Interface edits in a minibinder against a STAS domain-containing protein

The binder covered a largely helical surface, with adjoining loops, on a STAS domain-containing protein from Pseudomonadota. The helices presented mainly leucine, alanine and glycine, while the loops carried several charged side chains. All structures and binding effects described here were predicted by computation, not measured.

Target sequence, possibly a single domain of the protein: MRLASHLDLGAAAPLLAEFKRARRQPIEVDASAVERIGGLCLQALLAAEATWRADSVPFRIVQPSQSFVEALRLAGAESILMPEATQ

Starting binder sequence, 93 residues: SPEEIVEEILEILRNADGVSFTAPSKAKGSPDPSFHVFAKSGKPLFIVDYNEDEVVITQFSPEEQAKELVKKLAKEAKVKVYPKGQLEEILQQ

A model of the two together, with the target as the first chain:
Amino acid sequence: MRLASHLDLGAAAPLLAEFKRARRQPIEVDASAVERIGGLCLQALLAAEATWRADSVPFRIVQPSQSFVEALRLAGAESILMPEATQ
Amino acid sequence: SPEEIVEEILEILRNADGVSFTAPSKAKGSPDPSFHVFAKSGKPLFIVDYNEDEVVITQFSPEEQAKELVKKLAKEAKVKVYPKGQLEEILQQ
């Protein structure tokens, strides 16, 4: 699953729909193209991580762009979405 | 208009004690502008996203300070609010 470069308000519903379809399957989320991410899309990622964790299915963000990492840090979400980056 | 709503929100935040916020992003050709709101401690409270059609608040903190401030903003301005956990419910249905 590859994230769009501009994760704005309009991107949130399609993003959730993709996670719903992939639910209960291991997922790798490619964040390499991300230039900006808004709060609603960021919460969609947090919701997906929590759902995969509840299902005991692997969830990973891979190849995160610098912009993506910076947005996660600002929102306090890096340790949740990318625990390997902290250890 | 969403721009007027955002100015109203910013005025409320400037007058609120114990919060800070980032400058709204508005780079041309970019995704919708957004800004982050923090407690005095630096803890993230919520994010405001907006475009030509709407203003959306997404809560990150369950703290009473964040809840009270978001409630005040929603009462005084036309915004959509996504409480913490709402997107999990939608995804898990």
């Amino acid at each position: 699953m590859r994230l769009a470069s501009h994760l704005d308000l309009g991107a949130a519903a399609p993003l959730l729909a993709e996670f719903k379809r992939a639910r209960r399957q291991p997922i790798e989320v490619d964040a390499s193209a991300v230039e900006r991410i808004g709060g609603l899309c960021l919460q969609a990622l947090l919701a997906a991580e929590a759902t995969w964790r509840a299902d005991s299915v692997p969830f990973r963000i891979v190849q995160p762009s610098q912009s993506f990492v910076e947005a996660l840090r600002l929102a306090g979400a890096e340790s949740i979405l990318m625990p390997e980056a902290t250890q | 208009s969403p721009e007027e709503i955002v100015e109203e929100i910013l005025e409320i935040l400037r007058n609120a004690d114990g919060v800070s916020f980032t400058a709204p992003s508005k780079a041309k050709g970019s995704p919708d502008p957004s800004f982050h709101v923090f407690a005095k401690s630096g803890k993230p409270l919520f994010i405001v996203d907006y475009n030509e059609d709407e203003v959306v608040i997404t809560q990150f903190s369950p703290e009473e300070q964040a809840k009270e401030l978001v409630k005040k903003l929603a009462k005084e301005a036309k915004v959509k609010v996504y409480p913490k956990g709402q997107l999990e419910e939608i995804l898990q249905q």

The binder's strands initially lay across target Leu9, Gly39, Leu40 and Gln43 and reached Leu74 and Ala75. A binder loop met target His6, Asp8 and Arg36, and the binder's third helix lay against target Phe19, Ala47 and their neighbours. Each step edited the baseline, meaning the best binder up to that point, and was compared with it.

Step 1. The edits were S30Q, I47Y and E54F. Binder Ser30 had hydrogen-bonded to target Arg36, Ile47 had rested on target Gly39, and Glu54 had grazed target Leu9. When the binder underwent these edits, its complex was predicted to form much less readily, and they were dropped. Gln30 lost the hydrogen bond, Tyr47 bonded to the target Gly39 backbone, and the binder shifted, losing contacts with target Leu74 and Ala75. The tyrosine may have been too bulky for so close an approach.

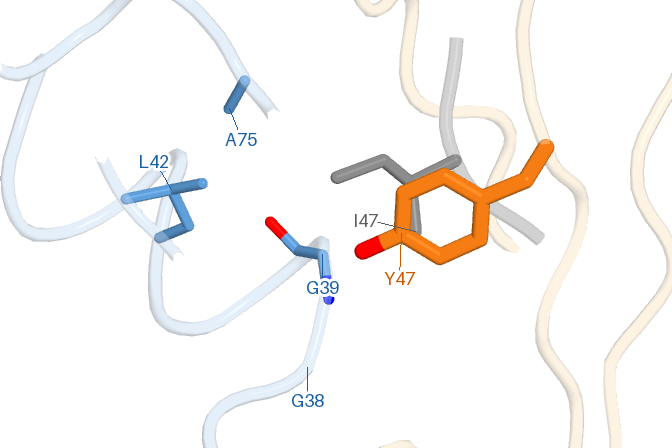
I47Y beside target Gly38, Gly39, Leu42 and Ala75, with the old side chain gray, the new one orange and target residues blue. These views use one predicted model apiece and draw its polar contacts as dashes; a bond that most other predictions lack is treated as absent in the text.

Step 2. I47M was paired with L91K. Binder Ile47 had touched target Gly39, while Leu91, on the third helix, had nestled among target Phe19, Lys20, Ala47, Ala48 and Thr51. Once these edits were introduced, the design became a weaker binder in the model, and the baseline stood. Met47 moved to target Gly38, and Lys91 made only a backbone hydrogen bond to target Arg23. A charged side chain probably suited the leucine's mostly nonpolar pocket poorly.

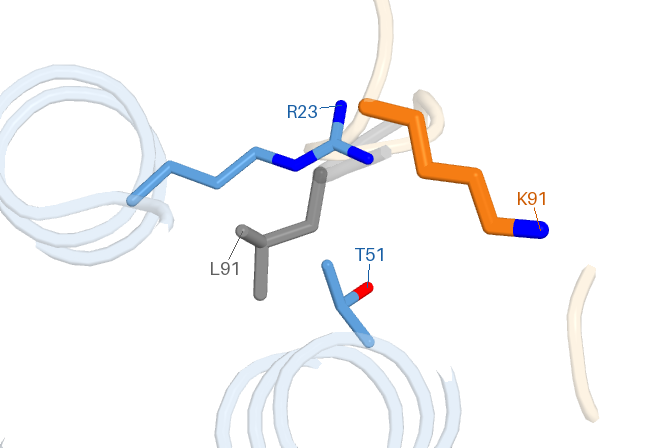
L91K near target Arg23 and Thr51, with the old binder laid onto the new pose.

Step 3. D32E, P33Y and Q86K came together. In the binder's loop, Asp32 had lain against the like-charged target Asp8 and hydrogen-bonded to the target Leu9 backbone; binder Pro33 and Gln86 had made no lasting contact. Upon these edits, the complex was predicted to form much more readily, and this design became the baseline. Glu32 kept the aspartate's contacts and added packing against target Leu9, while Tyr33 and Lys86 only brushed the target. Binder Lys28 and Ser30 gained hydrogen bonds to target His6 and Asp8, respectively. A longer acid or removal of the rigid proline may have let the loop settle, but neither was tested alone.

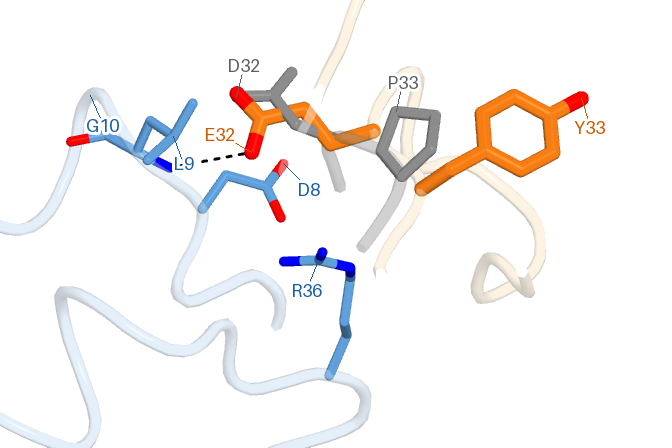
D32E and P33Y beside target Asp8, Leu9, Gly10 and Arg36.

Step 4. The edits were S34H, E54M and L91M. Binder Ser34 had grazed target Arg36, Glu54 had rested on target Leu9, and Leu91 had filled the pocket beside target Phe19. Introduced into the binder, they gave a predicted affinity that was roughly conserved, and were not kept. His34 hydrogen-bonded to target Arg36, Met54 stayed on target Leu9, and Met91 retained the pocket contacts except target Lys20. Flexible, nonpolar methionine appeared to be a reasonable substitute for leucine.

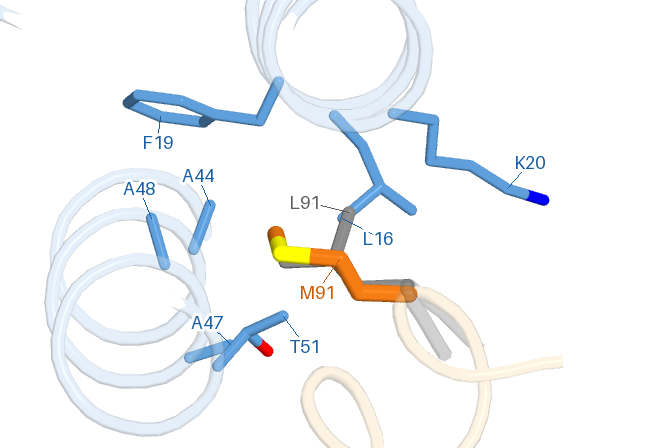
L91M among target Leu16, Phe19, Lys20, Ala47, Ala48 and Thr51.

Step 5. S30A, F38I and Q92V were combined. Binder Ser30 had hydrogen-bonded to target Asp8, Phe38 had leaned on target Leu74, and Gln92 had touched target Arg23 and bonded to Thr51. Following these edits, the binder was predicted to bind more weakly, and they were discarded. Each new side chain only skimmed the target. Lost hydrogen bonds and the shorter reach of isoleucine could both have contributed.

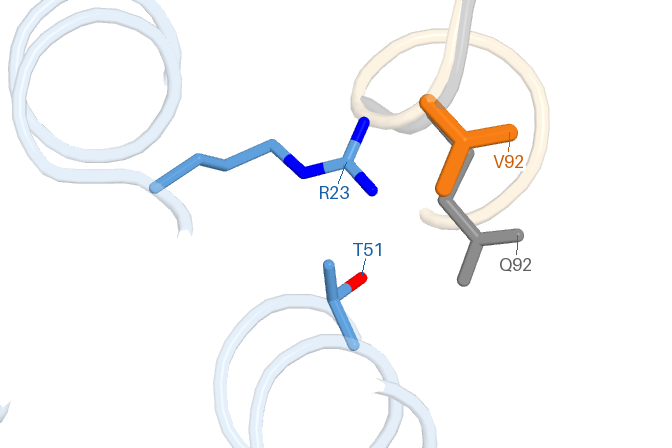
Q92V beside target Arg23 and Thr51.

Step 6. I5T was paired with E63S. Neither binder Ile5, in the first helix, nor Glu63, in a loop, had made lasting contact with the target. When the binder underwent these edits, its complex was predicted to form more readily, and both joined the baseline. The new residues also stayed off the interface, although binder Glu32 now lay against target Arg36. The contacts did not clearly explain the gain.

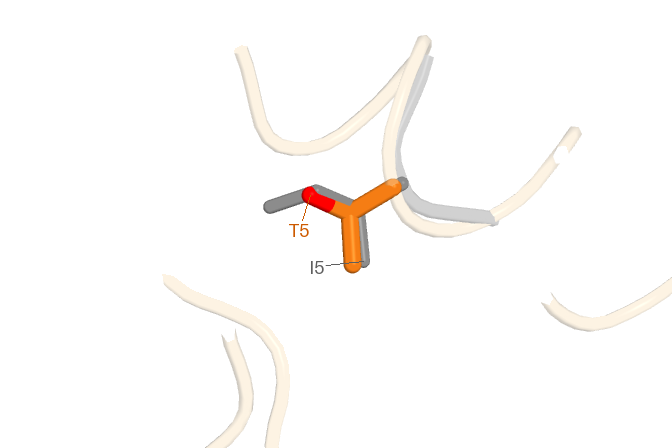
I5T, with no target residue close enough to be drawn.

Step 7. The edits were E32R, T58S and E88L. Binder Glu32 had formed a salt bridge with target Arg36 and bonded to the target Leu9 backbone. Binder Thr58 had covered target Gly39, Leu40 and Gln43, and binder Glu88 had touched target Ala47 and Ala50. Once these edits were introduced, the design became a weaker binder in the model and was set aside. Arg32 merely grazed target Asp8, Ser58 bonded to the target Leu40 backbone, and Leu88 kept only target Ala47. Repulsion from target Arg36 plausibly unsettled the loop.

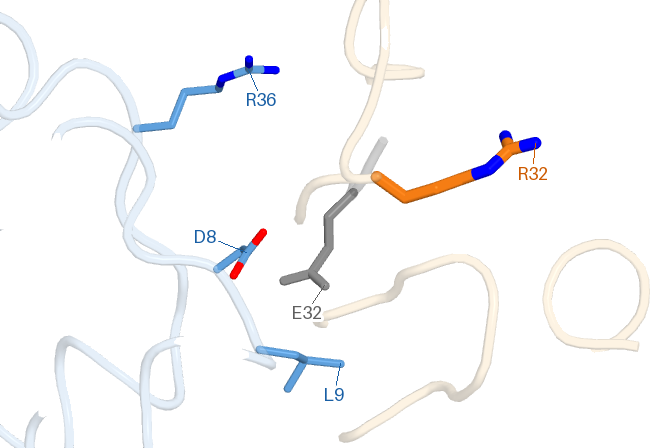
E32R beside target Asp8, Leu9 and Arg36.

Step 8. E76K accompanied E88A. Binder Glu76, in the second helix, had been off the interface, while Glu88 had rested on target Ala47 and Ala50. Upon these edits, the modelled complex formed less readily, and the baseline was unchanged. Ala88 no longer reached target Ala50, Lys76 made no lasting contact, and the binder's loop lost contacts with target His6 and Arg36. The contacts did not reveal which edit was responsible.

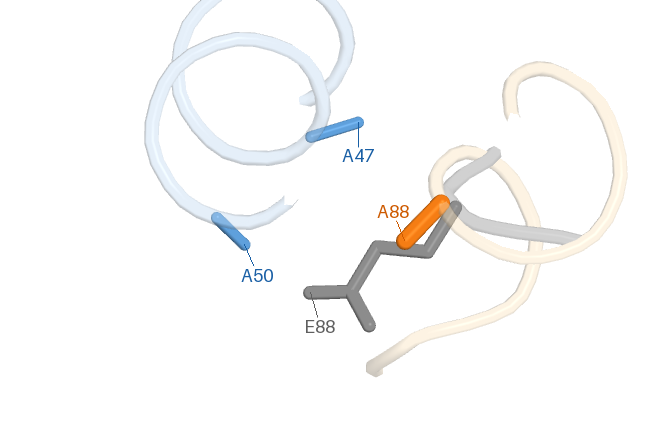
E88A beside target Ala47 and Ala50.

Step 9. E32K was paired with L91Y. Binder Glu32 had engaged target Asp8, Leu9 and Arg36, and binder Leu91 had occupied the pocket beside target Phe19. Introduced into the binder, the pair gave a predicted affinity that was severely compromised, and was dropped. Lys32 touched target Asp8 and Arg36 without the salt bridge or hydrogen bonds. Tyr91 reached target Leu16 but lost Lys20, Ala47 and Ala48. Charge reversal and an oversized ring may each have been costly.

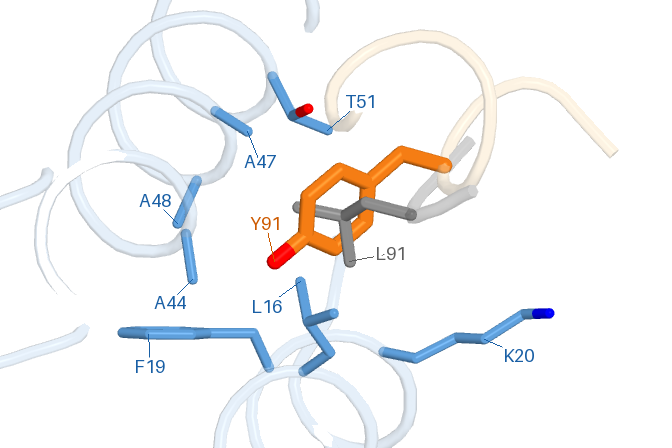
L91Y among target Leu16, Phe19, Lys20, Ala47, Ala48 and Thr51.

Step 10. I9L accompanied E88A. Binder Ile9, in the first helix, had made no lasting contact, and Glu88 had touched target Ala47 and Ala50. Following these edits, the binder was predicted to bind about as strongly as before, and the baseline stood. Binder Leu9 stayed off the interface, and Ala88 again kept only target Ala47. This suggested that the glutamate was dispensable and that E76K had mattered in step 8, unless I9L compensated here.

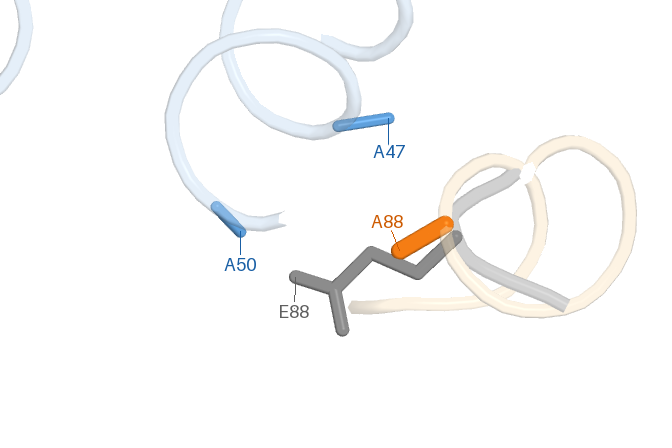
E88A next to target Ala47 and Ala50.

Step 11. The edits were E32S and I90L. Binder Glu32 had bridged target Leu9 and Arg36, and the backbone of binder Ile90 had hydrogen-bonded to target Lys20. When the binder underwent these edits, its complex was predicted to form much less readily, and neither was kept. Ser32 retained only its contact with target Asp8, while Leu90 brushed target Leu16 and Lys20 without the hydrogen bond. Serine probably lacked the reach and charge to hold the loop, though I90L may have shared the cost.

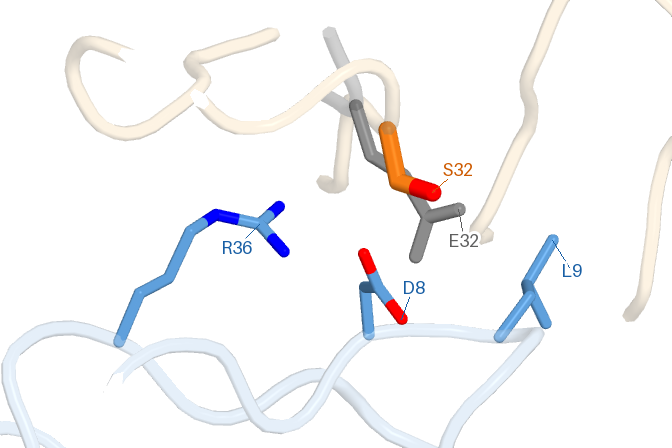
E32S beside target Asp8, Leu9 and Arg36.

Step 12. V56F, Q59I and L91G came together. On the binder's fourth strand, Val56 had touched target Leu9 and the Gln59 backbone had bonded to target Gln43; binder Leu91 had filled its pocket. Once these edits were introduced, the design became a much weaker binder in the model and was discarded. Phe56 and Ile59 preserved the old contacts, but Gly91 made none, and binder Asp49 lost its hold on target Leu9 and Leu40. The emptied pocket was a likely cause, perhaps alongside crowding by the phenylalanine.

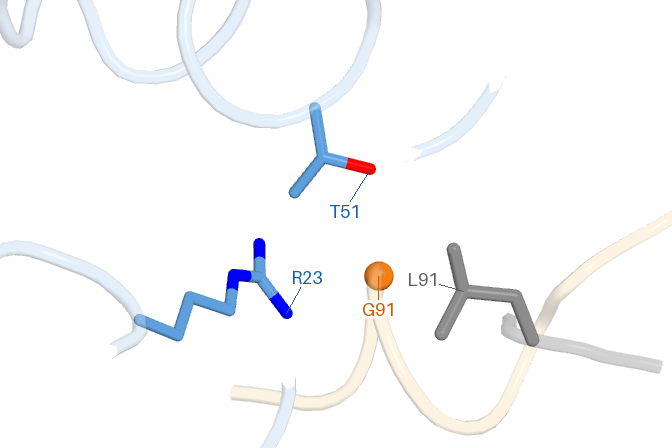
L91G near target Arg23 and Thr51, with the old binder laid onto the new pose.

Step 13. K84Q, L87M and L91V were combined. Binder Lys84 had grazed target Gln43, and binder Leu87 had lain on target Leu40, Gln43 and Ala44, one helical turn before binder Leu91 in its pocket. Upon these edits, the modelled complex formed much less readily, and the baseline remained. Gln84 still grazed target Gln43, but Met87 moved to target Leu16, Phe19, Lys20 and Ala48, and Val91 to target Ala12, Ala13 and Leu16. The third helix had apparently slipped, suggesting that the leucines had helped to position it.

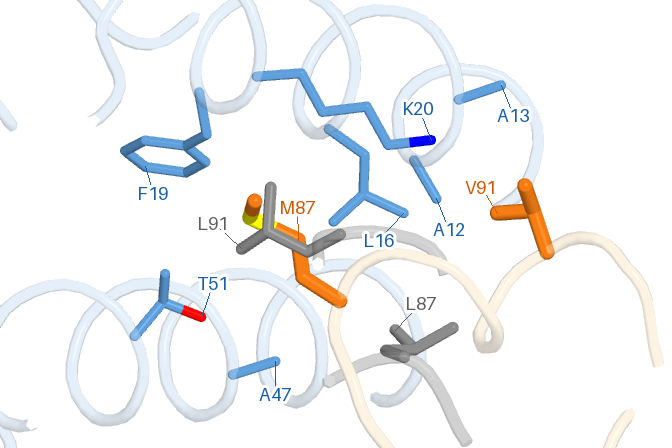
L87M and L91V near target Ala12, Ala13, Leu16, Phe19 and Lys20.

Step 14. P44F was paired with I90A. Binder Pro44, in a loop, had touched target Ala75, and the backbone of binder Ile90 had bonded to target Lys20. Introduced into the binder, the pair gave a computed affinity that was essentially conserved, and was not carried forward. Phe44 and Ala90 kept those contacts. The ring presumably found room at the edge of the interface, and a backbone bond did not require a large side chain.

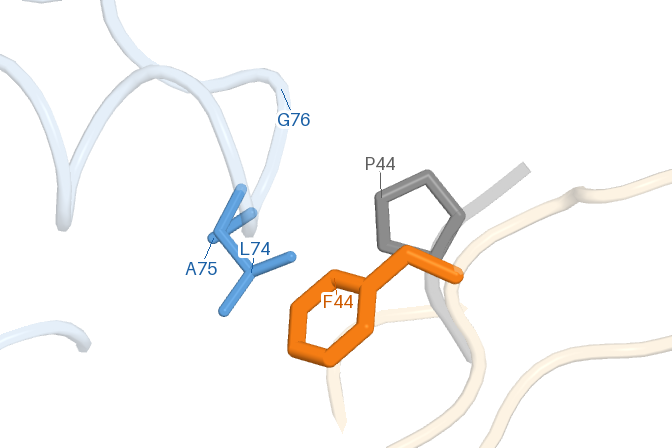
P44F beside target Leu74, Ala75 and Gly76.

Step 15. E32R accompanied Y82K. Binder Glu32 had paired with target Arg36, and Tyr82, on the binder's fifth strand, had covered target Leu40. Following these edits, the binder was predicted to bind much more weakly, and both were dropped. The binder could not be placed reliably, so its new contacts were unknown. Positive charges beside an arginine and against a leucine may both have been unfavourable.

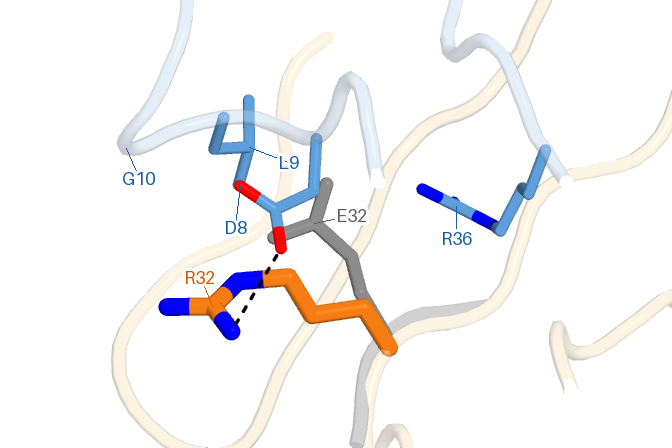
E32R with target Asp8, Leu9, Gly10 and Arg36.

Step 16. The edits were P31K and T58S. Binder Pro31 had skimmed target Asp8, and Thr58 had rested on target Gly39, Leu40 and Gln43. When the binder underwent these edits, its complex was predicted to form about as readily, and the baseline stood. Lys31 made no lasting contact, and Ser58 exchanged packing against target Leu40 for a hydrogen bond to its backbone. Either small hydroxyl side chain seemed acceptable, making T58S an unlikely cause of the loss in step 7.

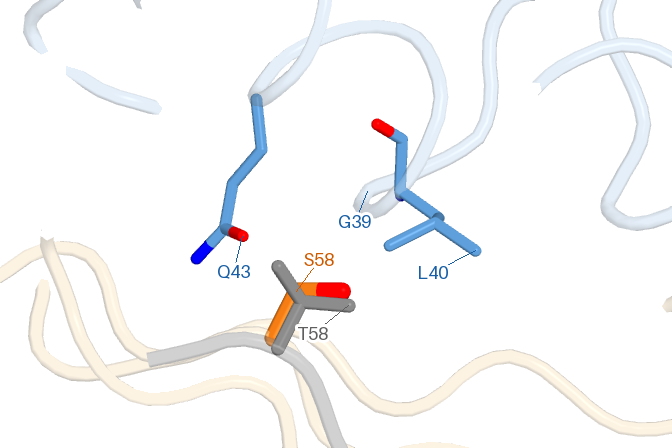
T58S beside target Gly39, Leu40 and Gln43.

Step 17. I47E was paired with F60Y. Binder Ile47 had touched target Gly39, and binder Phe60 had reached from a loop to target Gly39, Leu42, Gln43, Leu46 and Ala75. Once these edits were introduced, the design became a weaker binder in the model and was set aside. Glu47 hydrogen-bonded to the target Gly39 backbone, while Tyr60 lost target Gly39 and Leu46. Burying polar groups on this largely nonpolar patch probably cost more than the new bond returned.

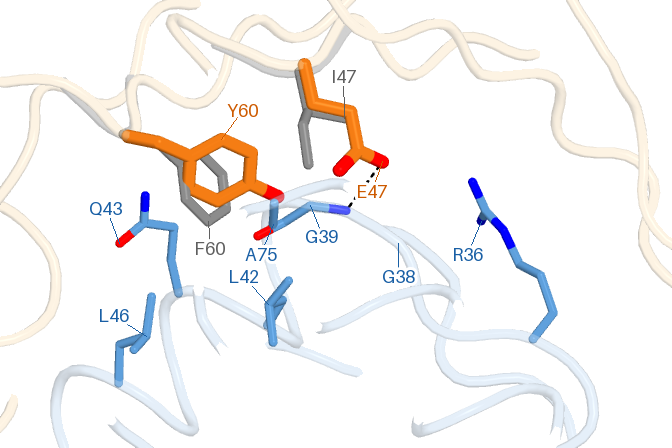
F60Y and I47E near target Gly39, Leu42, Gln43, Leu46 and Ala75.

Step 18. Y33F, Y82F and E88M came together. Binder Tyr33 had grazed target Arg36, Tyr82 had covered target Leu40, and Glu88 had touched target Ala47 and Ala50. Upon these edits, the complex was predicted to form less readily, and they were not kept. Phe82 and Met88 preserved the old contacts. Phe33 pressed against target His6 through Asp8 and Arg36 through Gly38, while binder Ala27, Lys28 and Ser30 lost contacts. The ring may have gained its place by displacing the neighbouring loop.

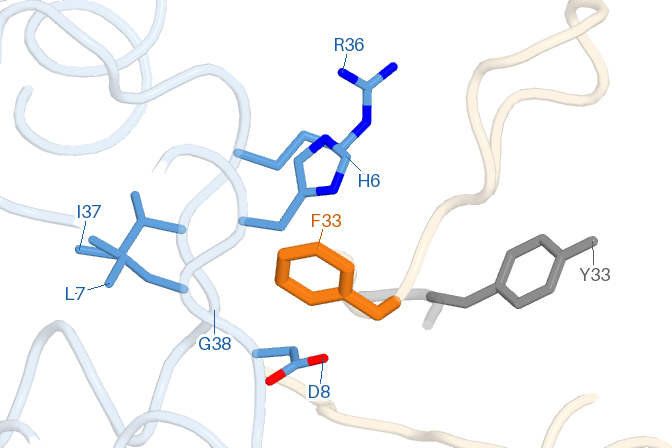
Y33F among target His6, Leu7, Asp8, Arg36, Ile37 and Gly38.

The best design overall was the baseline from step 6, carrying I5T, D32E, P33Y, E63S and Q86K. It was predicted to bind much more strongly than the starting design, and its interface was modelled with confidence.

Final binder sequence: SPEETVEEILEILRNADGVSFTAPSKAKGSPEYSFHVFAKSGKPLFIVDYNEDEVVITQFSPSEQAKELVKKLAKEAKVKVYPKGKLEEILQQ

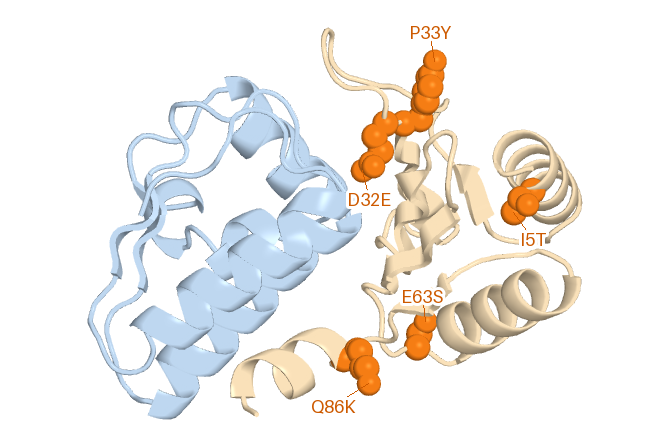
The whole final complex, with the target pale blue, the binder pale orange and the side chains that differ from the start as orange spheres.

Because edits always came in groups, preferences at single positions remained inferences. At the target's charged loops, the predictions favoured glutamate at binder position 32, which reached target Leu9 and paired with target Arg36 despite the nearby target Asp8. Every design with arginine, lysine or serine there fared worse. Binder Ser30 supplied a supporting hydrogen bond. Binder Asp49, never edited, also paired with target Arg36 and bonded to the backbone of target Gly39 and Leu40.

On the target's helices, the predictions favoured closely fitting, largely nonpolar binder side chains: Ile47 and Phe60 around target Gly39, an aromatic ring at position 82 over target Leu40, and leucines at 87 and 91, with methionine tolerated at 91. Binder Phe38 and Gln92 at the rim appeared worth retaining, position 58 accepted threonine or serine, and positions 31, 44, 88 and 90 allowed some variation. The predictions argued against lysine, tyrosine, valine or glycine at binder position 91, tyrosine or glutamate at 47, tyrosine at 60 and lysine at 82, even where the replacement offered a new hydrogen bond.